Minibinder design against a bacterial putative homoserine dehydrogenase

Target, possibly a single domain of the protein: MASAGLRREATGAATGWRGDVVATAKRALRAGEVLDGEGGYTVYGKLMPAAASLAGGYLPLGLAHKVRLKRDIADGRPVGWNDVEFDARSEAVQFRREMEAAFR

Starting binder, 68 residues: NNGVKFTKREERIADAAIIMVLHLIAAGMTPEEYEGFAKFTRKRFKRKGITEEQFEAFIEFVEETYLN

Predicted starting complex, target first:
Amino acid sequence: MASAGLRREATGAATGWRGDVVATAKRALRAGEVLDGEGGYTVYGKLMPAAASLAGGYLPLGLAHKVRLKRDIADGRPVGWNDVEFDARSEAVQFRREMEAAFR
Amino acid sequence: NNGVKFTKREERIADAAIIMVLHLIAAGMTPEEYEGFAKFTRKRFKRKGITEEQFEAFIEFVEETYLN
């Protein structure tokens, strides 16, 4: 796969993505718990279409680390952006939010 | 590439892009989607004051490390 050189830009780069991996509760989680990310004890990744993830407002697995739950999440349920307290100054959070806005 | 330096702030910005590309790879990113990601990242890096030379070094690193 080549770098993002001038030639490749001229050939029509994609404007979005089709799949998303969302943070999903490994067990019943309680308000106040801090999510420990991929490979931890709180969440796993569930693959779904990107459009479904955006419509549901789900939290990407890659950002589900060191964020505190605002409410209980049932075993097997996706965690949403609205379910967590996150640092809006995080470059990773900003990057993903900007990607979501550009997905259209 | 070789000898291209990033400040700690610039590394933080680049690390965010790495987190997202790894996420996209896990979600089944196609080459077309990667090109879109790369274009988006180039624009963001420029807005954040990262040079074209630094962006190219970043992309080479990503391709060699994660997209072989």

The site centered on a target helix bearing hydrophobic F95 and M99 among charged E91, R96 and E98, flanked by the target's W17 to V21 stretch and its P60 to L63 loop. The starting binder covered it with two helices. Helix 1 laid A16, A17 and M20 against target F95, while helix 2 added F37 and F40 and formed salt bridges through E33, R44, R47 and K48.

All structures and binding effects described here were predicted by a model, not measured in a laboratory. Mutations always refer to the binder, and each trial started from, and was compared with, the best design so far.

1. Y34Q and A38S, both in helix 2, were disfavored by the calculation. Neither position held a steady target contact before or after, although the pose shifted and binder I19 reached target G62. The contacts did not explain the result, and the starting design stayed.

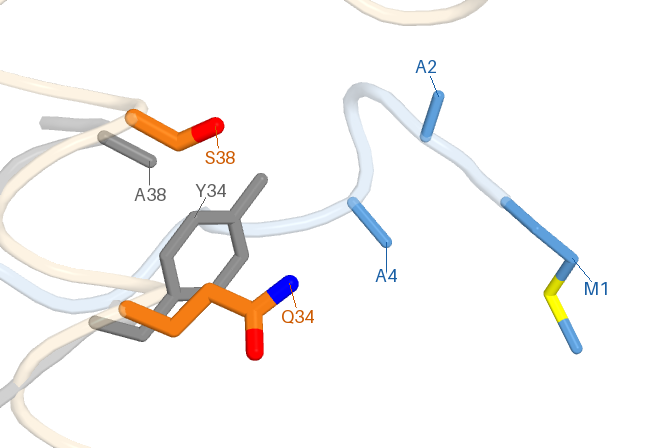
Y34Q and A38S, with old side chains in gray, new ones in orange, and target M1, A2 and A4 in blue. Each close-up shows one of several predicted models, with close polar atoms joined by dashes; some don't hold up in repeat predictions, and the text doesn't count them.

2. A16G with M20Q, in helix 1, was predicted to boost binding, and both were kept. Alanine had rested on target E91, A92 and F95, which glycine only grazed. Glutamine gave up methionine's contact with target L63 but still lay against F95 and M99, and it hydrogen-bonded to R96. An amide may suit this border between hydrophobic and charged surface, though the trial did not separate the two mutations.

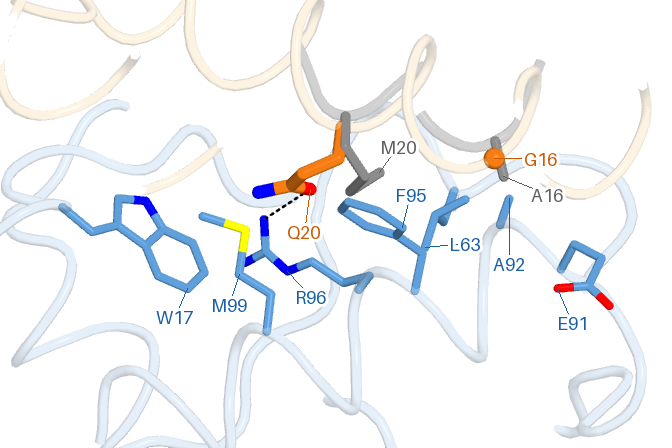
M20Q and A16G with target L63, E91, A92, F95, R96 and M99.

3. The calculation strongly disfavored A27S in helix 1. Alanine had touched target G19 and D20; serine kept only G19, and binder F40 lost a contact with target F103. A hydroxyl that sheds water without finding a partner is costly, which may have applied here.

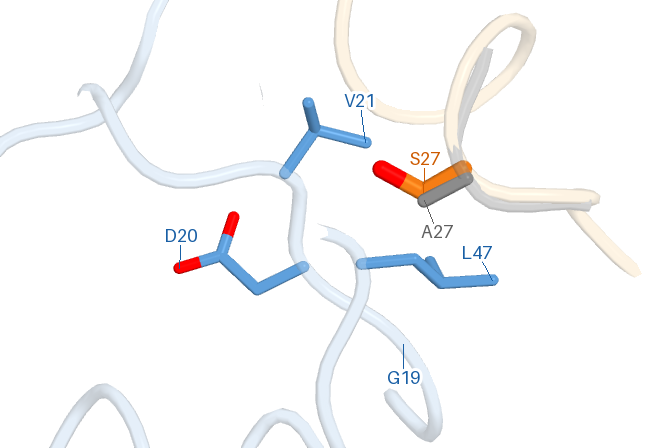
A27S beside target G19, D20, V21 and L47.

4. L24Y, in helix 1, was predicted to diminish binding. Tyrosine retained leucine's contacts with target W17 and M99 and added a hydrogen bond to the backbone of target G16. However, binder A27 lost target D20, suggesting that the larger ring disturbed the neighboring fit.

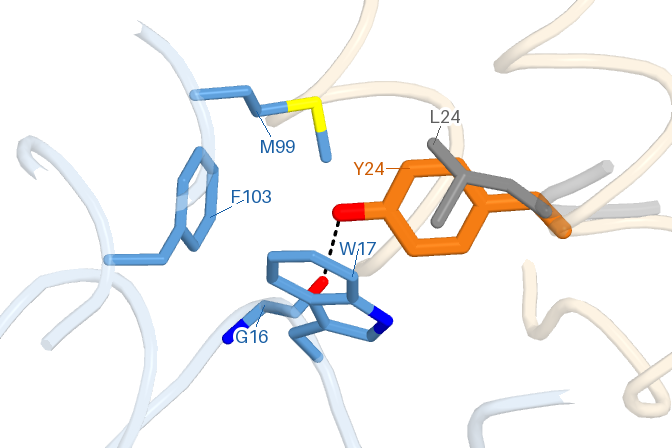
L24Y with target G16, W17, M99 and F103.

5. Pairing I13L in helix 1 with F40W in helix 2 was predicted to diminish binding greatly. Position 13 still met target E91, and position 40 still covered target F95, E98, M99, A102 and F103. Elsewhere, binder L24 left target M99, and the salt bridges from binder E33 to target R18 and binder K48 to target E91 disappeared. Tryptophan's bulk was a possible cause, but was not tested alone.

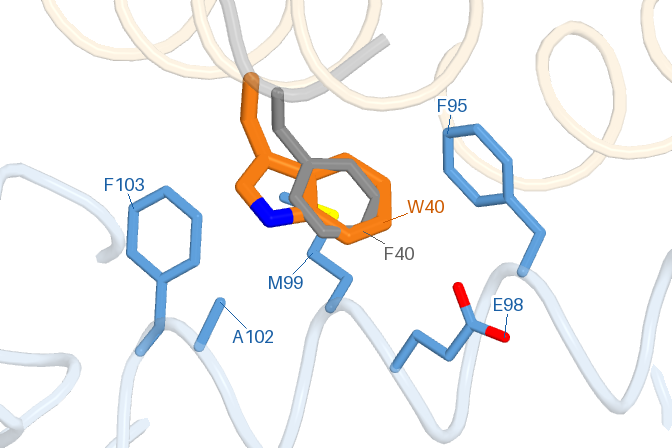
F40W among target F95, E98, M99, A102 and F103.

6. G16N in helix 1 was heavily disfavored by the calculation. Glycine had just brushed target E91, A92 and F95, and with asparagine the binder could not be placed reliably. The two proteins probably approached too closely here to admit the side chain.

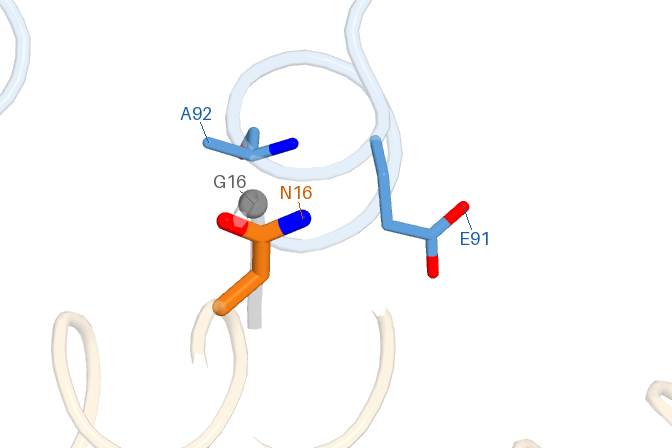
G16N near target E91 and A92.

7. The calculation favored E33D in helix 2, which was carried forward. Glutamate had touched target G16, W17 and R18, forming both a salt bridge and a backbone hydrogen bond with R18. Aspartate lost the bridge but hydrogen-bonded to the backbones of both W17 and R18, so its shorter reach seemed to suit this loop. Binder I19 and F37 gained target A92 and M99, respectively, while binder I13 and K48 lost target E91 and binder L24 lost target M99.

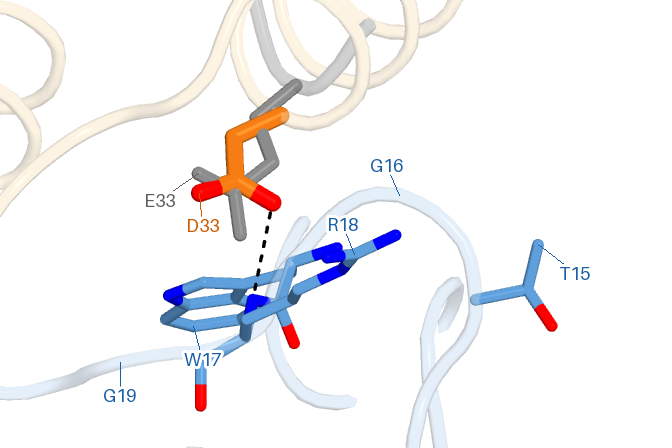
E33D along target T15, G16, W17, R18 and G19.

8. G16R was predicted to diminish binding sharply. Replacing the helix 1 glycine that skimmed target E91, A92 and F95 left no dependable model of the complex. Arginine could in principle pair with E91, but, as with asparagine, space was the likelier constraint.

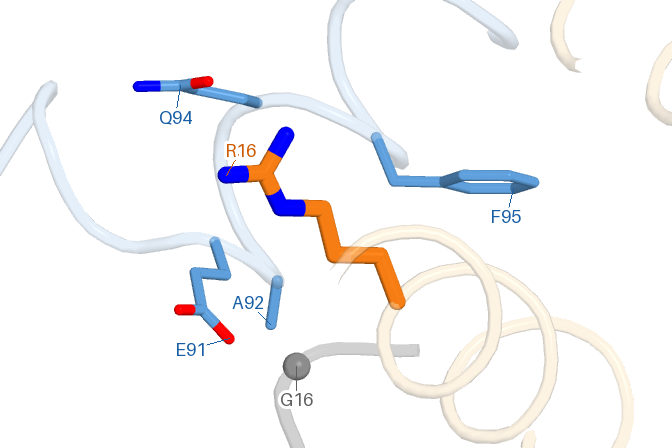
G16R with target E91, A92, Q94 and F95.

9. L24F in helix 1 and F37Y in helix 2 were together strongly disfavored. The new phenylalanine kept target W17 and reached M99, whereas the tyrosine kept target F95 and lost M99. Binder F40 also parted from target F103. The two enlarged side chains may have competed for room around M99.

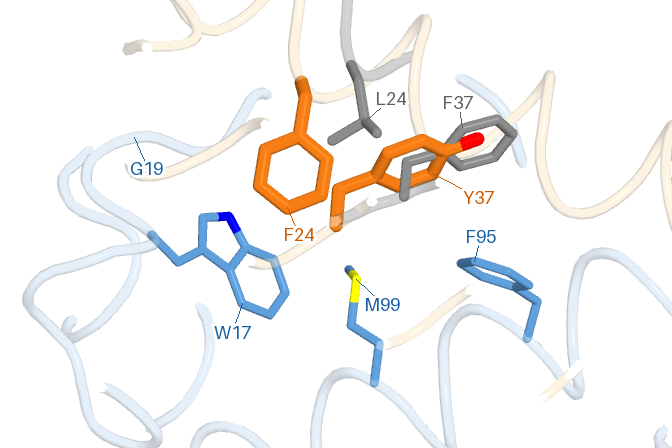
L24F and F37Y with target W17, G19, F95 and M99.

10. H23I, in helix 1, was predicted to boost binding and joined the best design so far. Histidine had hydrogen-bonded to target D20, R96 and the V21 backbone. Isoleucine gave up those bonds and sat against target P60 and G62, while binder I13 regained target E91. Nonpolar contact with this loop was apparently worth more than polar bonds that must compete with water.

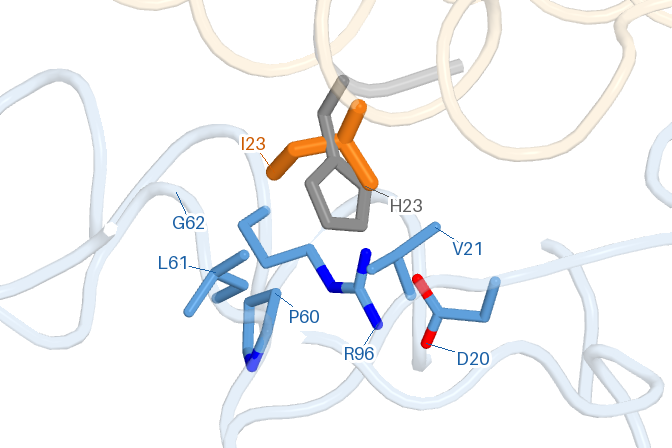
H23I amid target D20, V21, P60, G62 and R96.

11. A17F plus Q20F, both in helix 1, was disfavored by a wide margin. Both old residues had lain against target F95, with glutamine also touching M99 and bonding to R96. The variant had no trustworthy pose, plausibly because two added rings overfilled the center of the interface.

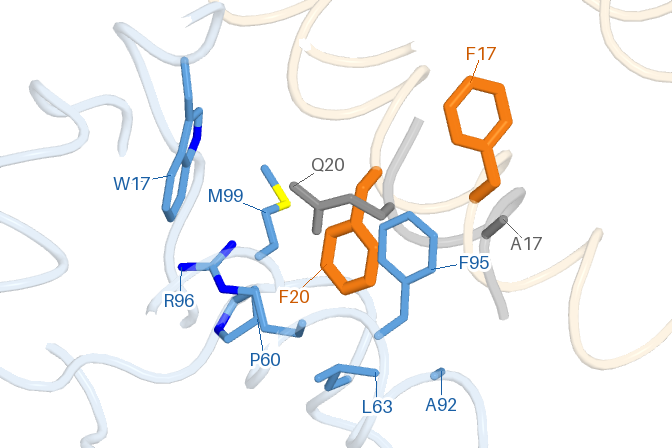
Q20F and A17F with target L63, A92, F95, R96 and M99.

12. I13R, Q20W and L24S, all in helix 1, were predicted to diminish binding severely. They replaced the isoleucine on target E91, the glutamine bonded to target R96 and the leucine on target W17. The binder's placement became uncertain, so no new contacts could be read and no single mutation blamed.

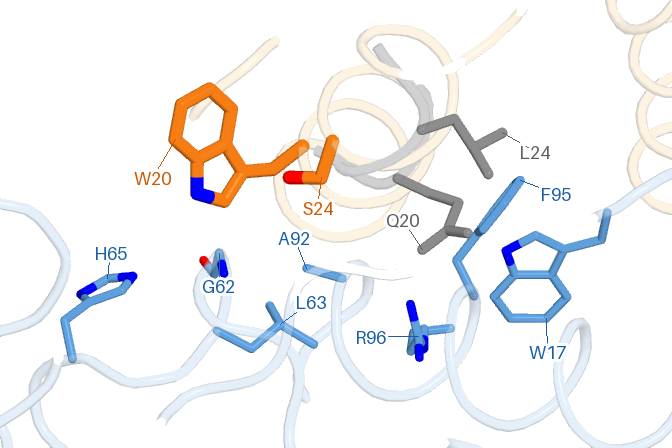
Q20W and L24S, overlaid on the earlier design's pose, with target W17, L63, F95 and R96.

13. The calculation favored I19T and I23M in helix 1 combined with F37W in helix 2, and all three were retained. Threonine stayed on target A92, and tryptophan stayed on target F95 and M99. Methionine kept target P60 and G62 and extended to L63. Its flexible reach or the broader ring may have improved the fit, but the credit belonged to the set.

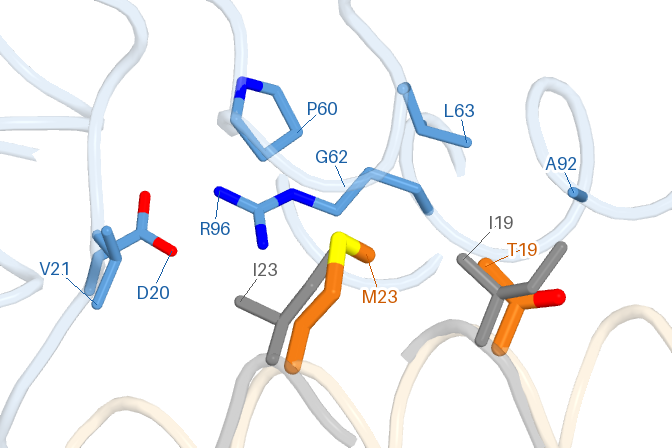
I23M and I19T with target P60, G62, L63 and A92.

14. G16N in helix 1, this time with T41N in helix 2, was again strongly disfavored. Threonine had rested on target F95, which glycine lightly touched, and the variant yielded no reliable complex. G16N alone had done the same, so little was learned about position 41.

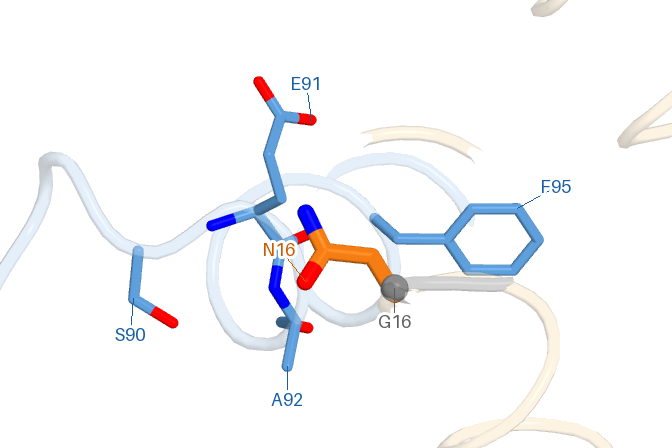
G16N, overlaid on the earlier design's pose, with target S90, E91, A92 and F95.

15. R12K in helix 1 left predicted binding essentially unchanged and was not adopted. Both residues were positively charged and made only glancing contact with target E91, consistent with a peripheral position.

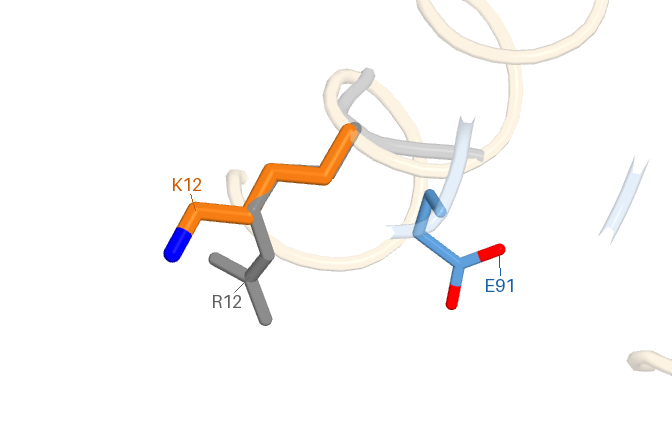
R12K beside target E91.

16. A27F in helix 1 with D33L in helix 2 was predicted to diminish binding greatly. Phenylalanine kept target G19 but exchanged D20 for V21. Leucine touched target G16 and W17, yet could not reproduce aspartate's hydrogen bonds to the backbones of target W17 and R18. That loss, the bulk at position 27, or both could have been responsible.

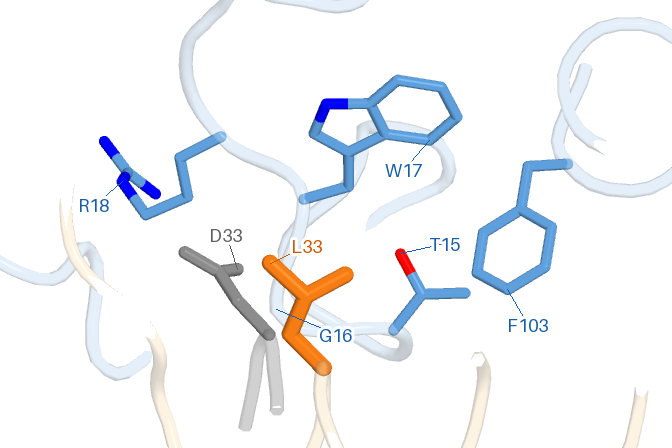
D33L with target T15, G16, W17, R18 and F103.

17. T19I and Q20M, which restored two starting residues in helix 1, were heavily disfavored by the calculation. Position 20 still touched target F95, R96 and M99 but lost its hydrogen bond to R96. Position 19 moved from target A92 to G62 and L63, while binder M23 left that loop for target W17 and D20. With trial 2, this supported glutamine at position 20 without isolating it.

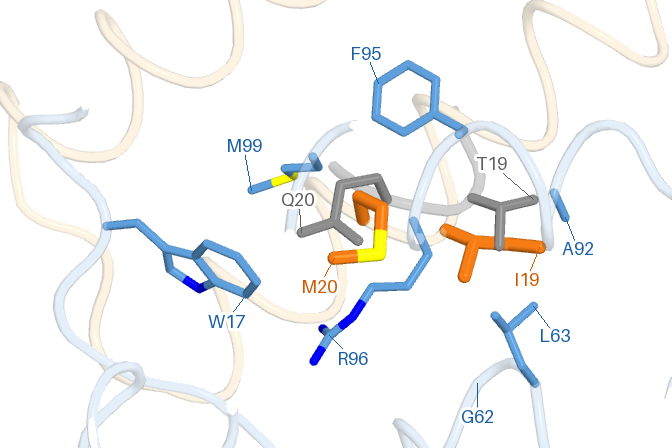
Q20M and T19I with target G62, L63, A92, F95, R96 and M99.

18. The reversal D33E in helix 2 was predicted to diminish binding, so aspartate remained. Glutamate bonded to the target backbone at R18 and G19 instead of W17 and R18. Binder M23 lost target L63 and binder W37 lost target M99, although the salt bridge from binder K48 to target E91 returned. As in trial 7, the shorter acid appeared to seat the binder better.

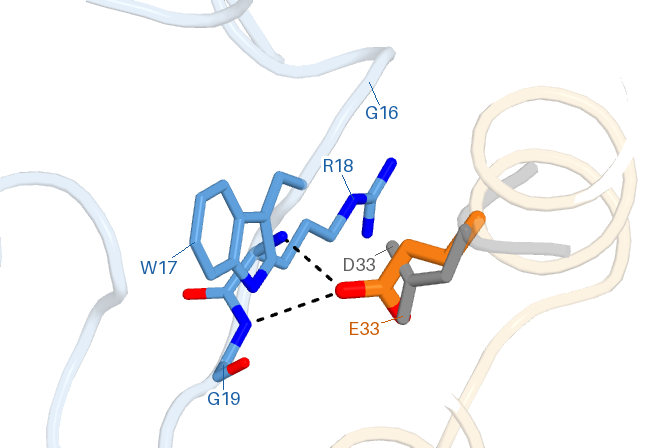
D33E along target G16, W17, R18 and G19.

The best design overall came from trial 13. It carried A16G, I19T, M20Q, H23M, E33D and F37W, and the calculation strongly favored it over the start, with a confidently predicted interface.

Final binder: NNGVKFTKREERIADGAITQVLMLIAAGMTPEDYEGWAKFTRKRFKRKGITEEQFEAFIEFVEETYLN

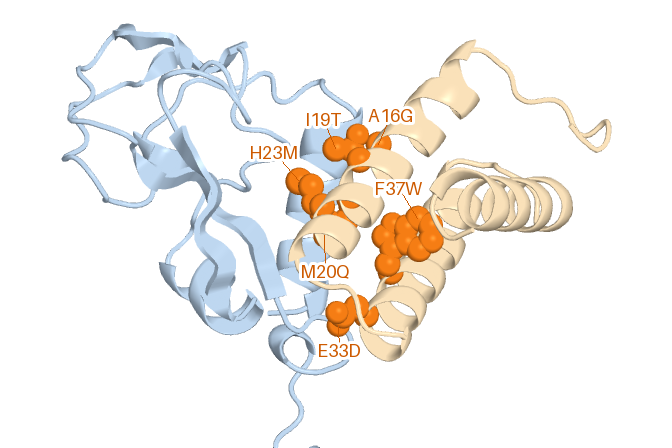
The final complex, with the target in pale blue, the binder in pale orange, and side chains that differ from the start as orange spheres.

The predictions favored a binder that covered target F95 and M99 with aromatic W37 and F40 and kept positions 16, 17 and 27 small. They preferred a short acid at 33, bonded to the backbones of target W17 and R18, and a nonpolar side chain at 23 against the target's P60 to L63 loop; single mutations supported both choices. Glutamine at 20, bonded to target R96, was favored within combined mutations. Binder L24 rested on target W17, and binder R44 and R47 paired with the target's E91 and E98 patch, though neither arginine was varied.

The changes to avoid, by these predictions, were asparagine or arginine at 16, serine at 27, tyrosine at 24 and, less certainly, added rings at 17, 20 or 27 or tryptophan at 40. Overall, they favored side chains sized to the available space more consistently than extra hydrogen bonds or salt bridges.